# Fitting a nanobody to the aromatic and charged face of acylphosphatase

This site on acylphosphatase posed a mixed chemical problem. A tryptophan and a phenylalanine lay on a helix beside an arginine and two glutamates, with loops nearby. Covering aromatic rings is generally favorable, but taking water away from neighboring charges is costly unless they receive new partners.

Target sequence: MSDEARITAWVRGRVQGVGFRWFTRENALEIGGLTGFALNLDDGRVQVVAEGPRENCHRLLDWLRSGDTPGRVDGVTEIWDTPRGGYEGFQVR

Starting nanobody sequence: QLQLVESGGGLVQAGGSMRLSCAASRNIIDYFLGWHRQAPGKQRELVARILEDVAQYADSVKGRFTISRDNTKNTVYLQMNSLKVEDTAVYYCAATELGSSTRYWGQGTQVTVSS

Modelled complex:
């Protein structure tokens, strides 16, 4: 079986109202094999949940930290877990 | 169903400029738009992408290429300046529908940069 993972990442910075969630989805689609979502939180952070091959989850996380995102990312905190399933594609919430 | 048709490719000398156009068969306002390219023997790579007025570029083209869109003409552009031989590739227009995540591709247009 492939090595499937789940990441939950919380992204701090100027990341709302700048297209960040949509660019996150576009990156997830480009990487491929990822399901989940990007969600604006009430405290100004963006929550990113992604499930798929562990290497692909790492690629998405690397992009979140790359400085090549819309706005400005001041930090990313993440946890790793086993996949829960149930997502239809990668969504913006 | 969205159709994309690229135009504006051809032969250009190194250091020169060229503008690619991508005409869409429908309104593009709810689409994430982009340009990709594929050189012989290489995998297709992202060149530039745009959502509304926010654009991103591959490192290899930053400062030389500009993506833009004209929603009234349903057209996406790629302005390419200071062209290099390594920019030689087939250039593809791409659009991702925001609601469904469905992705559409054009047939491509050849850009050849001669030294």
């Amino acid at each position: 079986m492939s090595d499937e993972a789940r990441i939950t990442a919380w992204v701090r910075g100027r990341v709302q109202g700048v297209g960040f969630r949509w660019f996150t989805r576009e990156n997830a689609l480009e990487i491929g094999g990822l399901t989940g979502f990007a969600l604006n939180l009430d405290d100004g952070r963006v929550q990113v949940v992604a499930e798929g091959p562990r290497e692909n989850c790492h690629r998405l996380l690397d992009w979140l930290r790359s400085g090549d995102t819309p706005g400005r990312v001041d930090g990313v905190t993440e946890i790793w877990d086993t996949p829960r399933g149930g997502y239809e594609g990668f969504q913006v919430r | 169903q969205l159709q994309l048709v690229e135009s504006g490719g051809g032969l250009v000398q190194a250091g020169g400029s060229m503008r690619l156009s991508c005409a869409a068969s429908r309104n593009i306002i709810d689409y994430f738009l982009g340009w990709h390219r594929q050189a012989p023997g290489k995998q297709r790579e992202l060149v530039a992408r745009i959502l509304e007025d926010v654009a991103q570029y591959a490192d290899s083209v930053k400062g030389r290429f500009t993506i833009s869109r004209d929603n009234t003409k349903n057209t996406v552009y790629l302005q390419m300046n200071s062209l290099k031989v390594e920019d030689t590739a087939v250039y593809y227009c791409a659009a991702t529908e925001l609601g469904s995540s469905t992705r559409y591709w054009g047939q491509g247009t050849q850009v050849t940069v001669s030294s």

All structures and binding outcomes described here were computed rather than measured. Residues were numbered sequentially along each chain, without an antibody numbering scheme. Each trial made substitutions in the template, meaning the best binder so far.

## Trial 1: F32->L + S101->D

The predicted affinity of the F32->L + S101->D variant came out far behind the template's. Binder F32, in CDR1, had rested against target W22, F23 and E26, while S101, in CDR3, had hydrogen-bonded to target R25. The variant had no reliable pose. Lost aromatic packing was a plausible cause, but the substitutions were not tested separately.

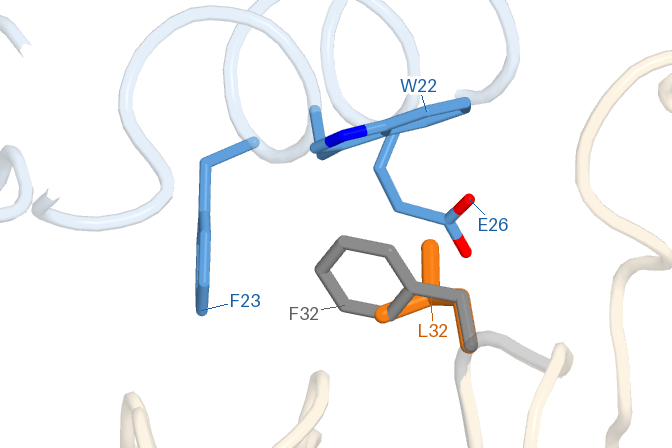
F32->L laid onto the earlier pose, with the old side chain gray, the new one orange, and target W22, F23 and E26 blue. Throughout, dashed lines are the polar contacts of just the one model drawn; the text follows the consensus of the predictions, so the two can differ.

## Trial 2: L98->W

The modelled interaction made by the L98->W variant lost strength against the template. In CDR3, L98 had touched target W22 with its side chain and hydrogen-bonded to target R25 through its backbone. The bulky indole may have fitted poorly there, although its placement was uncertain.

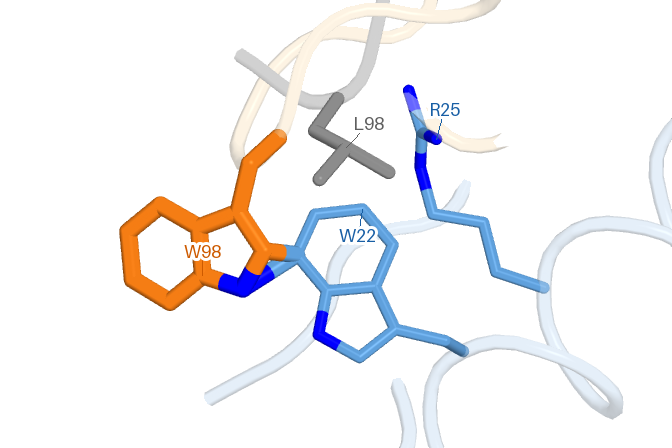
L98->W beside target W22 and R25.

## Trial 3: V54->I + L98->Q

Under V54->I + L98->Q, the interface was predicted to become weaker. V54, in CDR2, had contacted target F23, and isoleucine preserved its hydrocarbon character. Glutamine introduced a polar amide where leucine had covered target W22. With no dependable pose, this trial alone could not apportion the loss.

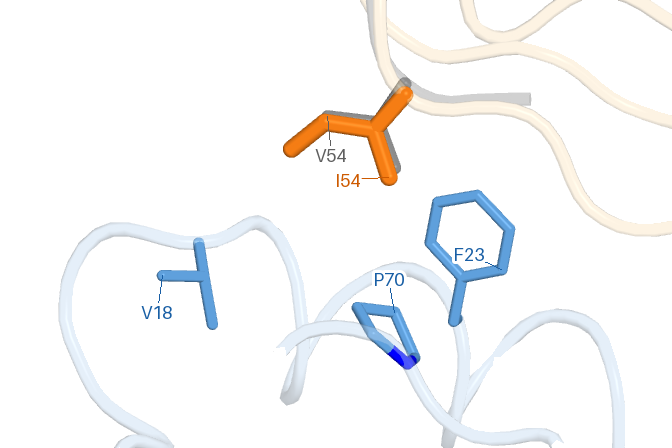
V54->I with target V18, F23 and P70.

## Trial 4: F32->W + L98->D

In this binder, F32->W + L98->D greatly reduced predicted binding. Both original side chains had lain against target W22, and the variant could not be placed with confidence. A larger ring might have crowded the helix, while aspartate would have been costly to bury against an aromatic surface.

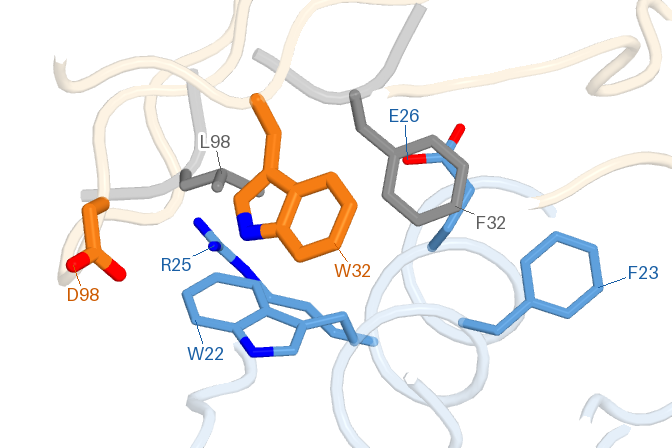
F32->W + L98->D near target W22, F23, R25 and E26.

## Trial 5: E97->G + R103->L

The computed affinity of the E97->G + R103->L variant fell far behind the template's. In CDR3, the E97 backbone had hydrogen-bonded to target R25, and R103 had formed salt bridges with target E26 and E30. No clear pose emerged. Leucine could not pair with those charges, and glycine may also have loosened the loop.

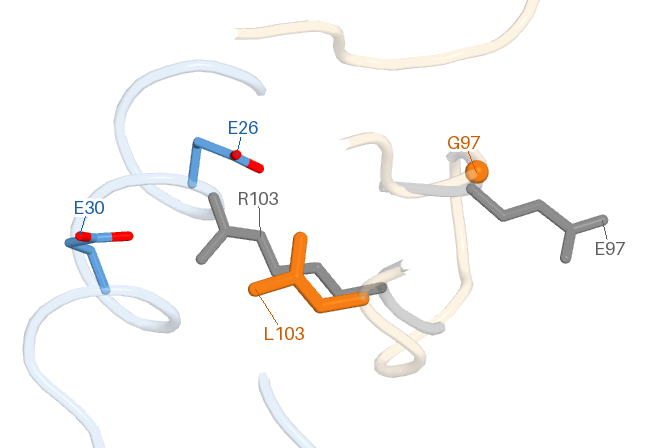
E97->G + R103->L laid onto the earlier pose, with target E26 and E30.

## Trial 6: V54->I

The predicted interaction made by the V54->I variant gained strength over the template. Isoleucine met target F23 just as valine had, so the contacts did not explain the gain. The result did implicate L98->Q in the loss in trial 3. V54->I was carried forward.

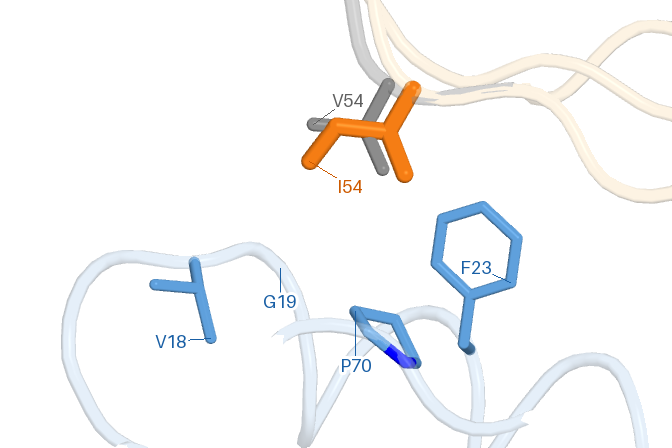
V54->I among target V18, G19, F23 and P70.

## Trial 7: F32->P

Under F32->P, the modelled interface became much weaker. Proline removed the aromatic ring that had spanned target W22, F23 and E26, and no trustworthy pose remained. Its constrained backbone may also have distorted CDR1.

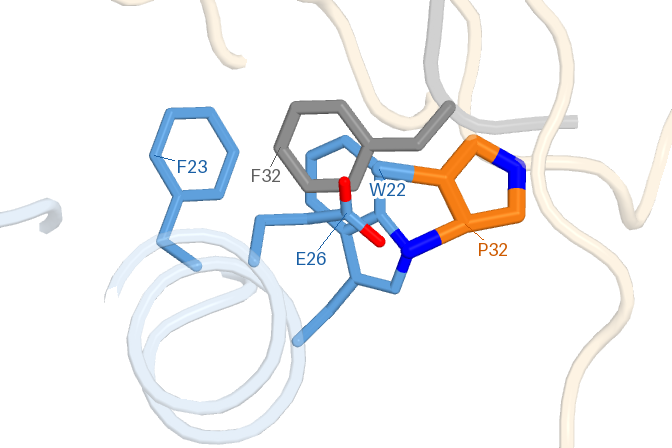
F32->P facing target W22, F23 and E26.

## Trial 8: F32->V

F32->V sharply reduced predicted binding. Valine was hydrophobic and lacked proline's backbone ring, yet it too left the pose unresolved. This suggested that covering target W22, F23 and E26 depended on phenylalanine's reach and flat shape.

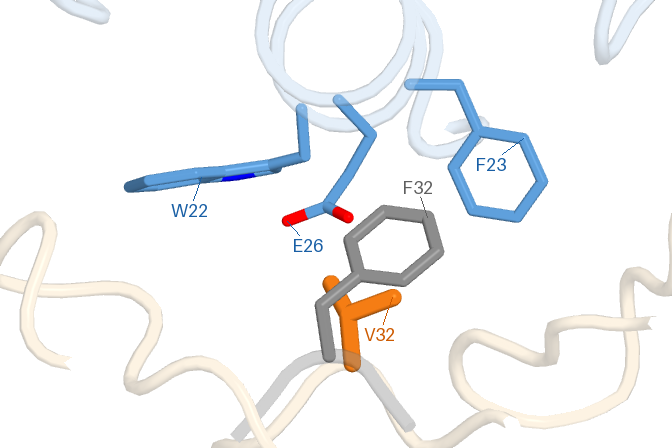
F32->V beside target W22, F23 and E26.

## Trial 9: G99->T

The predicted affinity of the G99->T variant came out about even with the template's. G99, in CDR3, had only grazed target R25, and threonine made no lasting contact, consistent with a peripheral position. The template kept glycine.

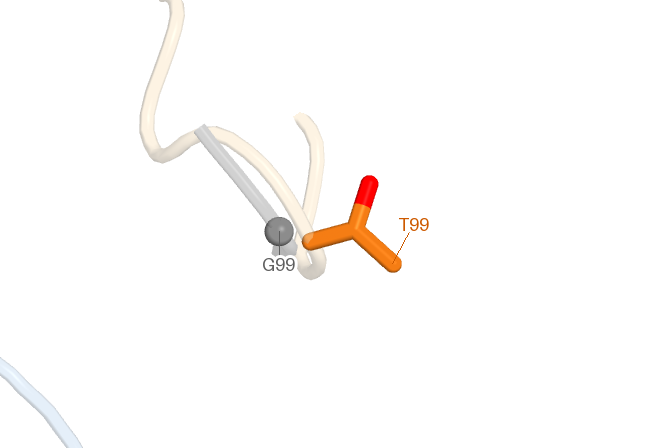
G99->T, with no target residue close enough to be drawn.

## Trial 10: T96->R

The computed interaction made by the T96->R variant gained strength over the template. T96, in CDR3, had hydrogen-bonded to target E26. Arginine formed a salt bridge with that glutamate and lay against both it and target L29, so its charge and length probably suited this stretch of helix.

Elsewhere, binder I54 reached target V18, and the binder S100 backbone bonded to target R25 in place of the binder E97 and L98 backbones. Framework H36 lost its hydrogen bond to target E30. T96->R joined the template.

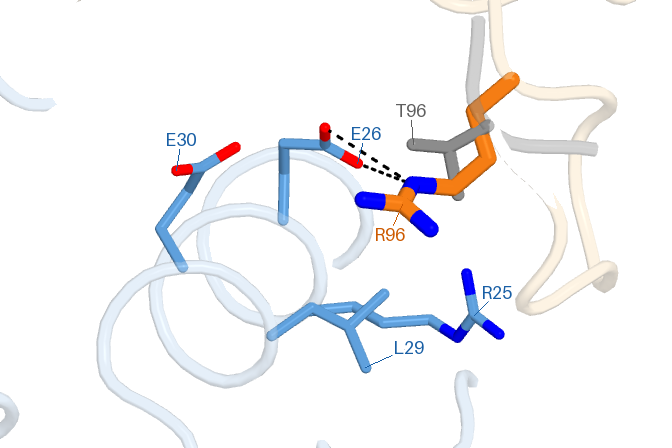
T96->R with target R25, E26, L29 and E30.

## Trial 11: L51->V + L98->I

Under L51->V + L98->I, the predicted interface became far weaker. L51, in CDR2, had covered target W22 and F23, and binder L98 had also met that tryptophan. Both replacements were hydrophobic but branched closer to the backbone. Either could have spoiled the fit, though the variant's pose was too uncertain to tell.

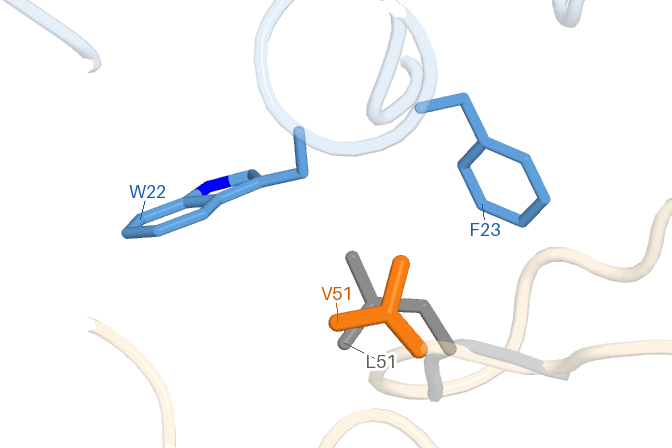
L51->V near target W22 and F23.

## Trial 12: R96->K

In this binder, R96->K greatly reduced computed binding. Arginine had paired with target E26 and leaned on target L29, whereas lysine gave no reliable pose. Positive charge alone therefore seemed insufficient. Arginine's flat guanidinium group may have offered a hydrogen-bonding geometry that lysine could not reproduce.

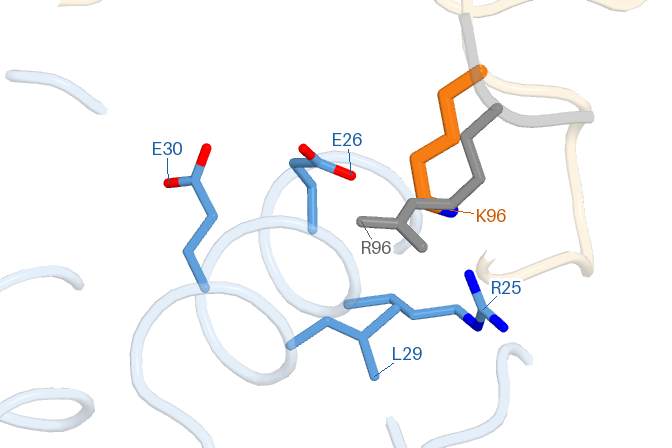
R96->K with target R25, E26, L29 and E30.

## Trial 13: R49->Y + Q56->W

The modelled affinity of the R49->Y + Q56->W variant came out far behind the template's. In the template's CDR2, R49 had touched target E26 and hydrogen-bonded to target N27. Binder Q56 had contacted target F23 and bonded to the backbone of target D68. Rigid rings may have fitted poorly where flexible chains had been, but no firm pose showed whether either did.

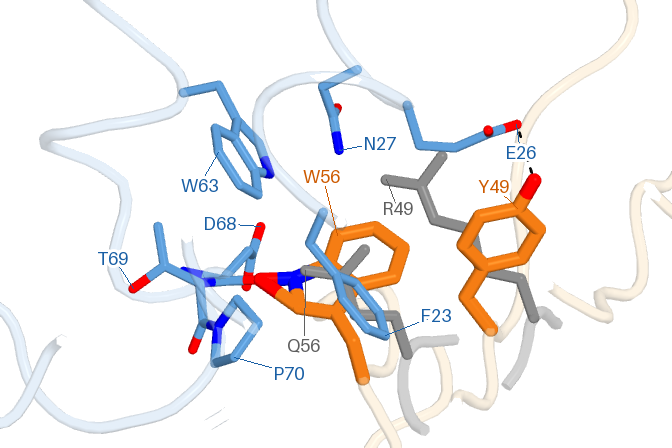
R49->Y + Q56->W amid target F23, E26, N27, W63, D68, T69 and P70.

## Trial 14: L98->F + S100->Q

The predicted interaction made by the L98->F + S100->Q variant lost a great deal of strength against the template. Binder L98 had met target W22, and the binder S100 backbone had bonded to target R25. The new contacts could not be established. Poor tolerance of a ring at binder position 98 would have matched trial 2, but glutamine could also have contributed.

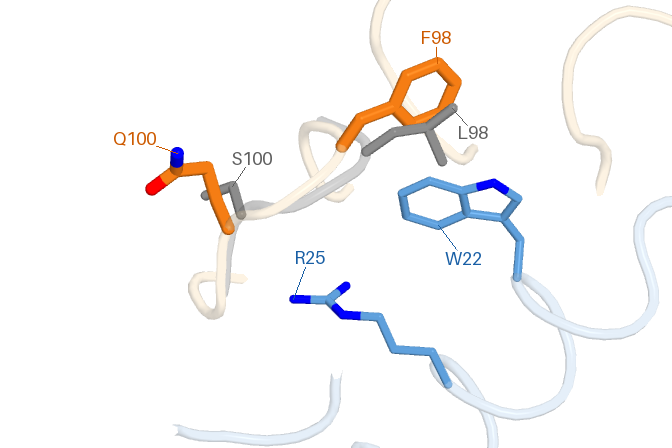
L98->F + S100->Q beside target W22 and R25.

## Trial 15: I54->V

Under I54->V, the modelled interface became neither appreciably stronger nor weaker. Valine retained contact with target F23 and P70 but lost target V18. Isoleucine's advantage in trial 6 thus appeared to depend on context, fading once binder R96 was present. The template kept I54.

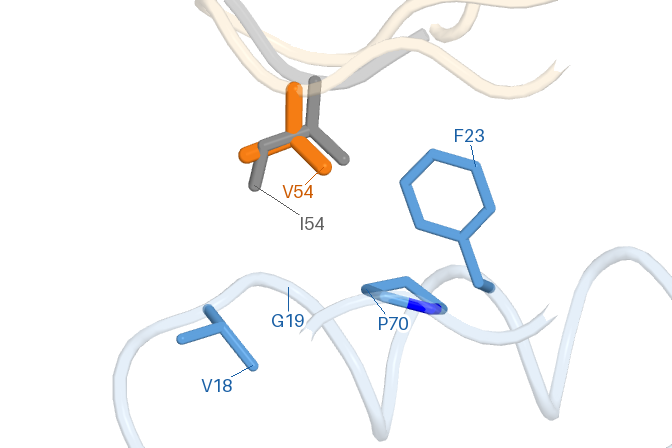
I54->V among target V18, G19, F23 and P70.

## Trial 16: F32->K

F32->K severely reduced predicted binding. A flexible, charged chain replaced the ring that had contacted target W22, F23 and E26, leaving no convincing pose. Any attraction to the glutamate apparently failed to repay the lost packing.

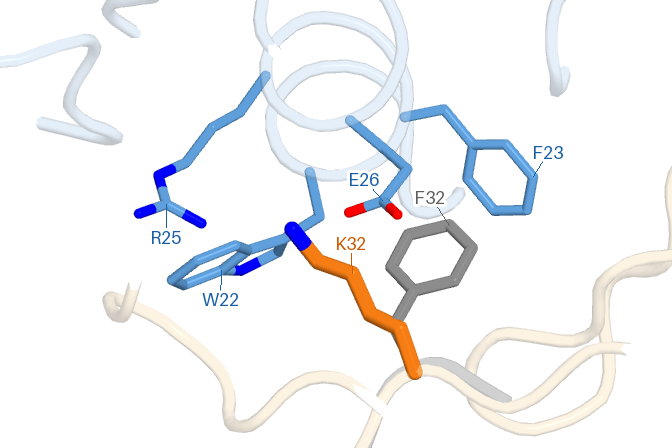
F32->K laid onto the earlier pose, with target W22, F23, R25 and E26.

## Trial 17: Q56->L + G99->S

The predicted affinity of the Q56->L + G99->S variant came out ahead of the template's. Binder L56 gave up glutamine's hydrogen bond to the target D68 backbone, kept contact with target F23, and added target T69 and P70. Binder G99 had brushed target W22 and R25, while serine made no persistent contact.

Binder R96 also gained a salt bridge with target E30, and the backbone bond to target R25 moved from binder S100 back to L98. Broader nonpolar packing by L56 was a plausible explanation, although neither substitution was tested alone. Both were carried forward.

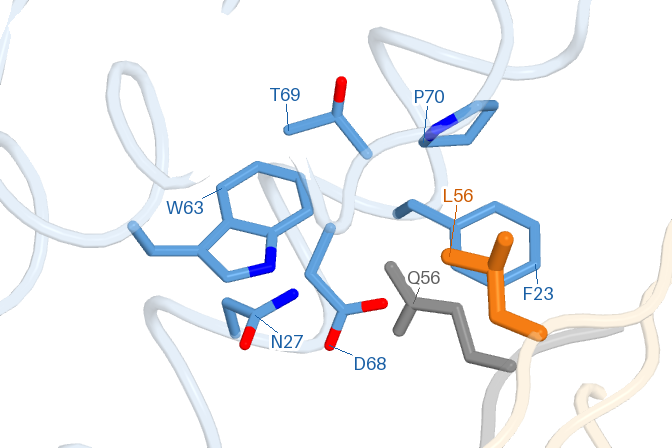
Q56->L with target F23, N27, W63, D68, T69 and P70.

## Trial 18: S101->L + R103->Y

The computed interaction made by the S101->L + R103->Y variant lost much of the template's strength. Binder position 101 traded a hydrogen bond with target R25 for packing against target L29. Binder Y103 only skimmed target E26, where arginine had formed salt bridges with target E26 and E30. The new packing probably could not compensate for the lost polar contacts.

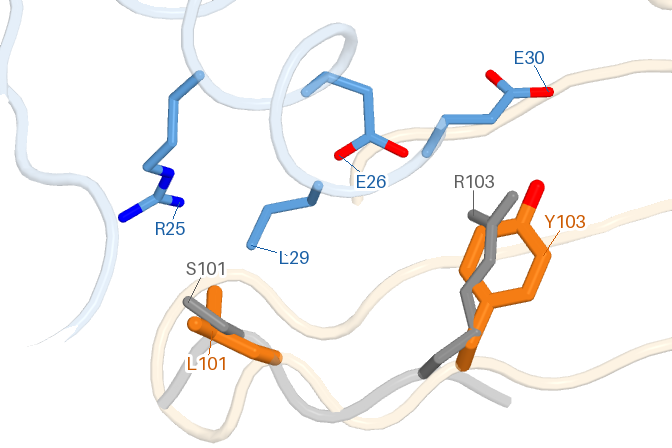
S101->L + R103->Y near target R25, E26, L29 and E30.

## What the target asked of a binder

The best design came from trial 17 and carried V54->I + Q56->L + T96->R + G99->S. It was predicted to bind far better than the start, with a confidently modelled interface.

Final sequence: QLQLVESGGGLVQAGGSMRLSCAASRNIIDYFLGWHRQAPGKQRELVARILEDIALYADSVKGRFTISRDNTKNTVYLQMNSLKVEDTAVYYCAARELSSSTRYWGQGTQVTVSS

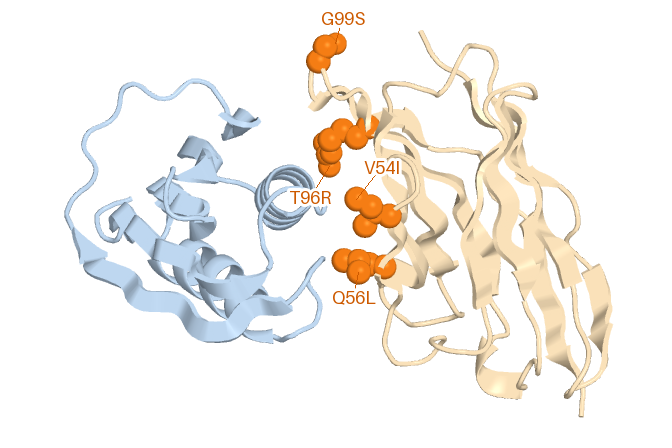
The whole final complex, with the target pale blue, the binder pale orange, and side chains that differ from the start as orange spheres.

The predictions favored a closely fitted hydrophobic cover over target W22 and F23, built from phenylalanine at binder position 32 and leucines at 51 and 98. Binder I54 and L56 extended it toward the target's loops, although valine served about equally at 54 once R96 was present.

Beside this cover, the predictions favored arginines at binder positions 96 and 103, paired with target E26 and E30. Binder S101 and the L98 backbone supplied hydrogen bonds to target R25, while binder position 99 tolerated small polar residues. The evidence at binder positions 51, 56, 101 and 103 came only from paired substitutions and was less certain.

The changes to avoid, by these predictions, were replacing binder F32, putting aromatic or polar side chains at 98, exchanging R96 for lysine, and removing the partners of the helix's charged residues.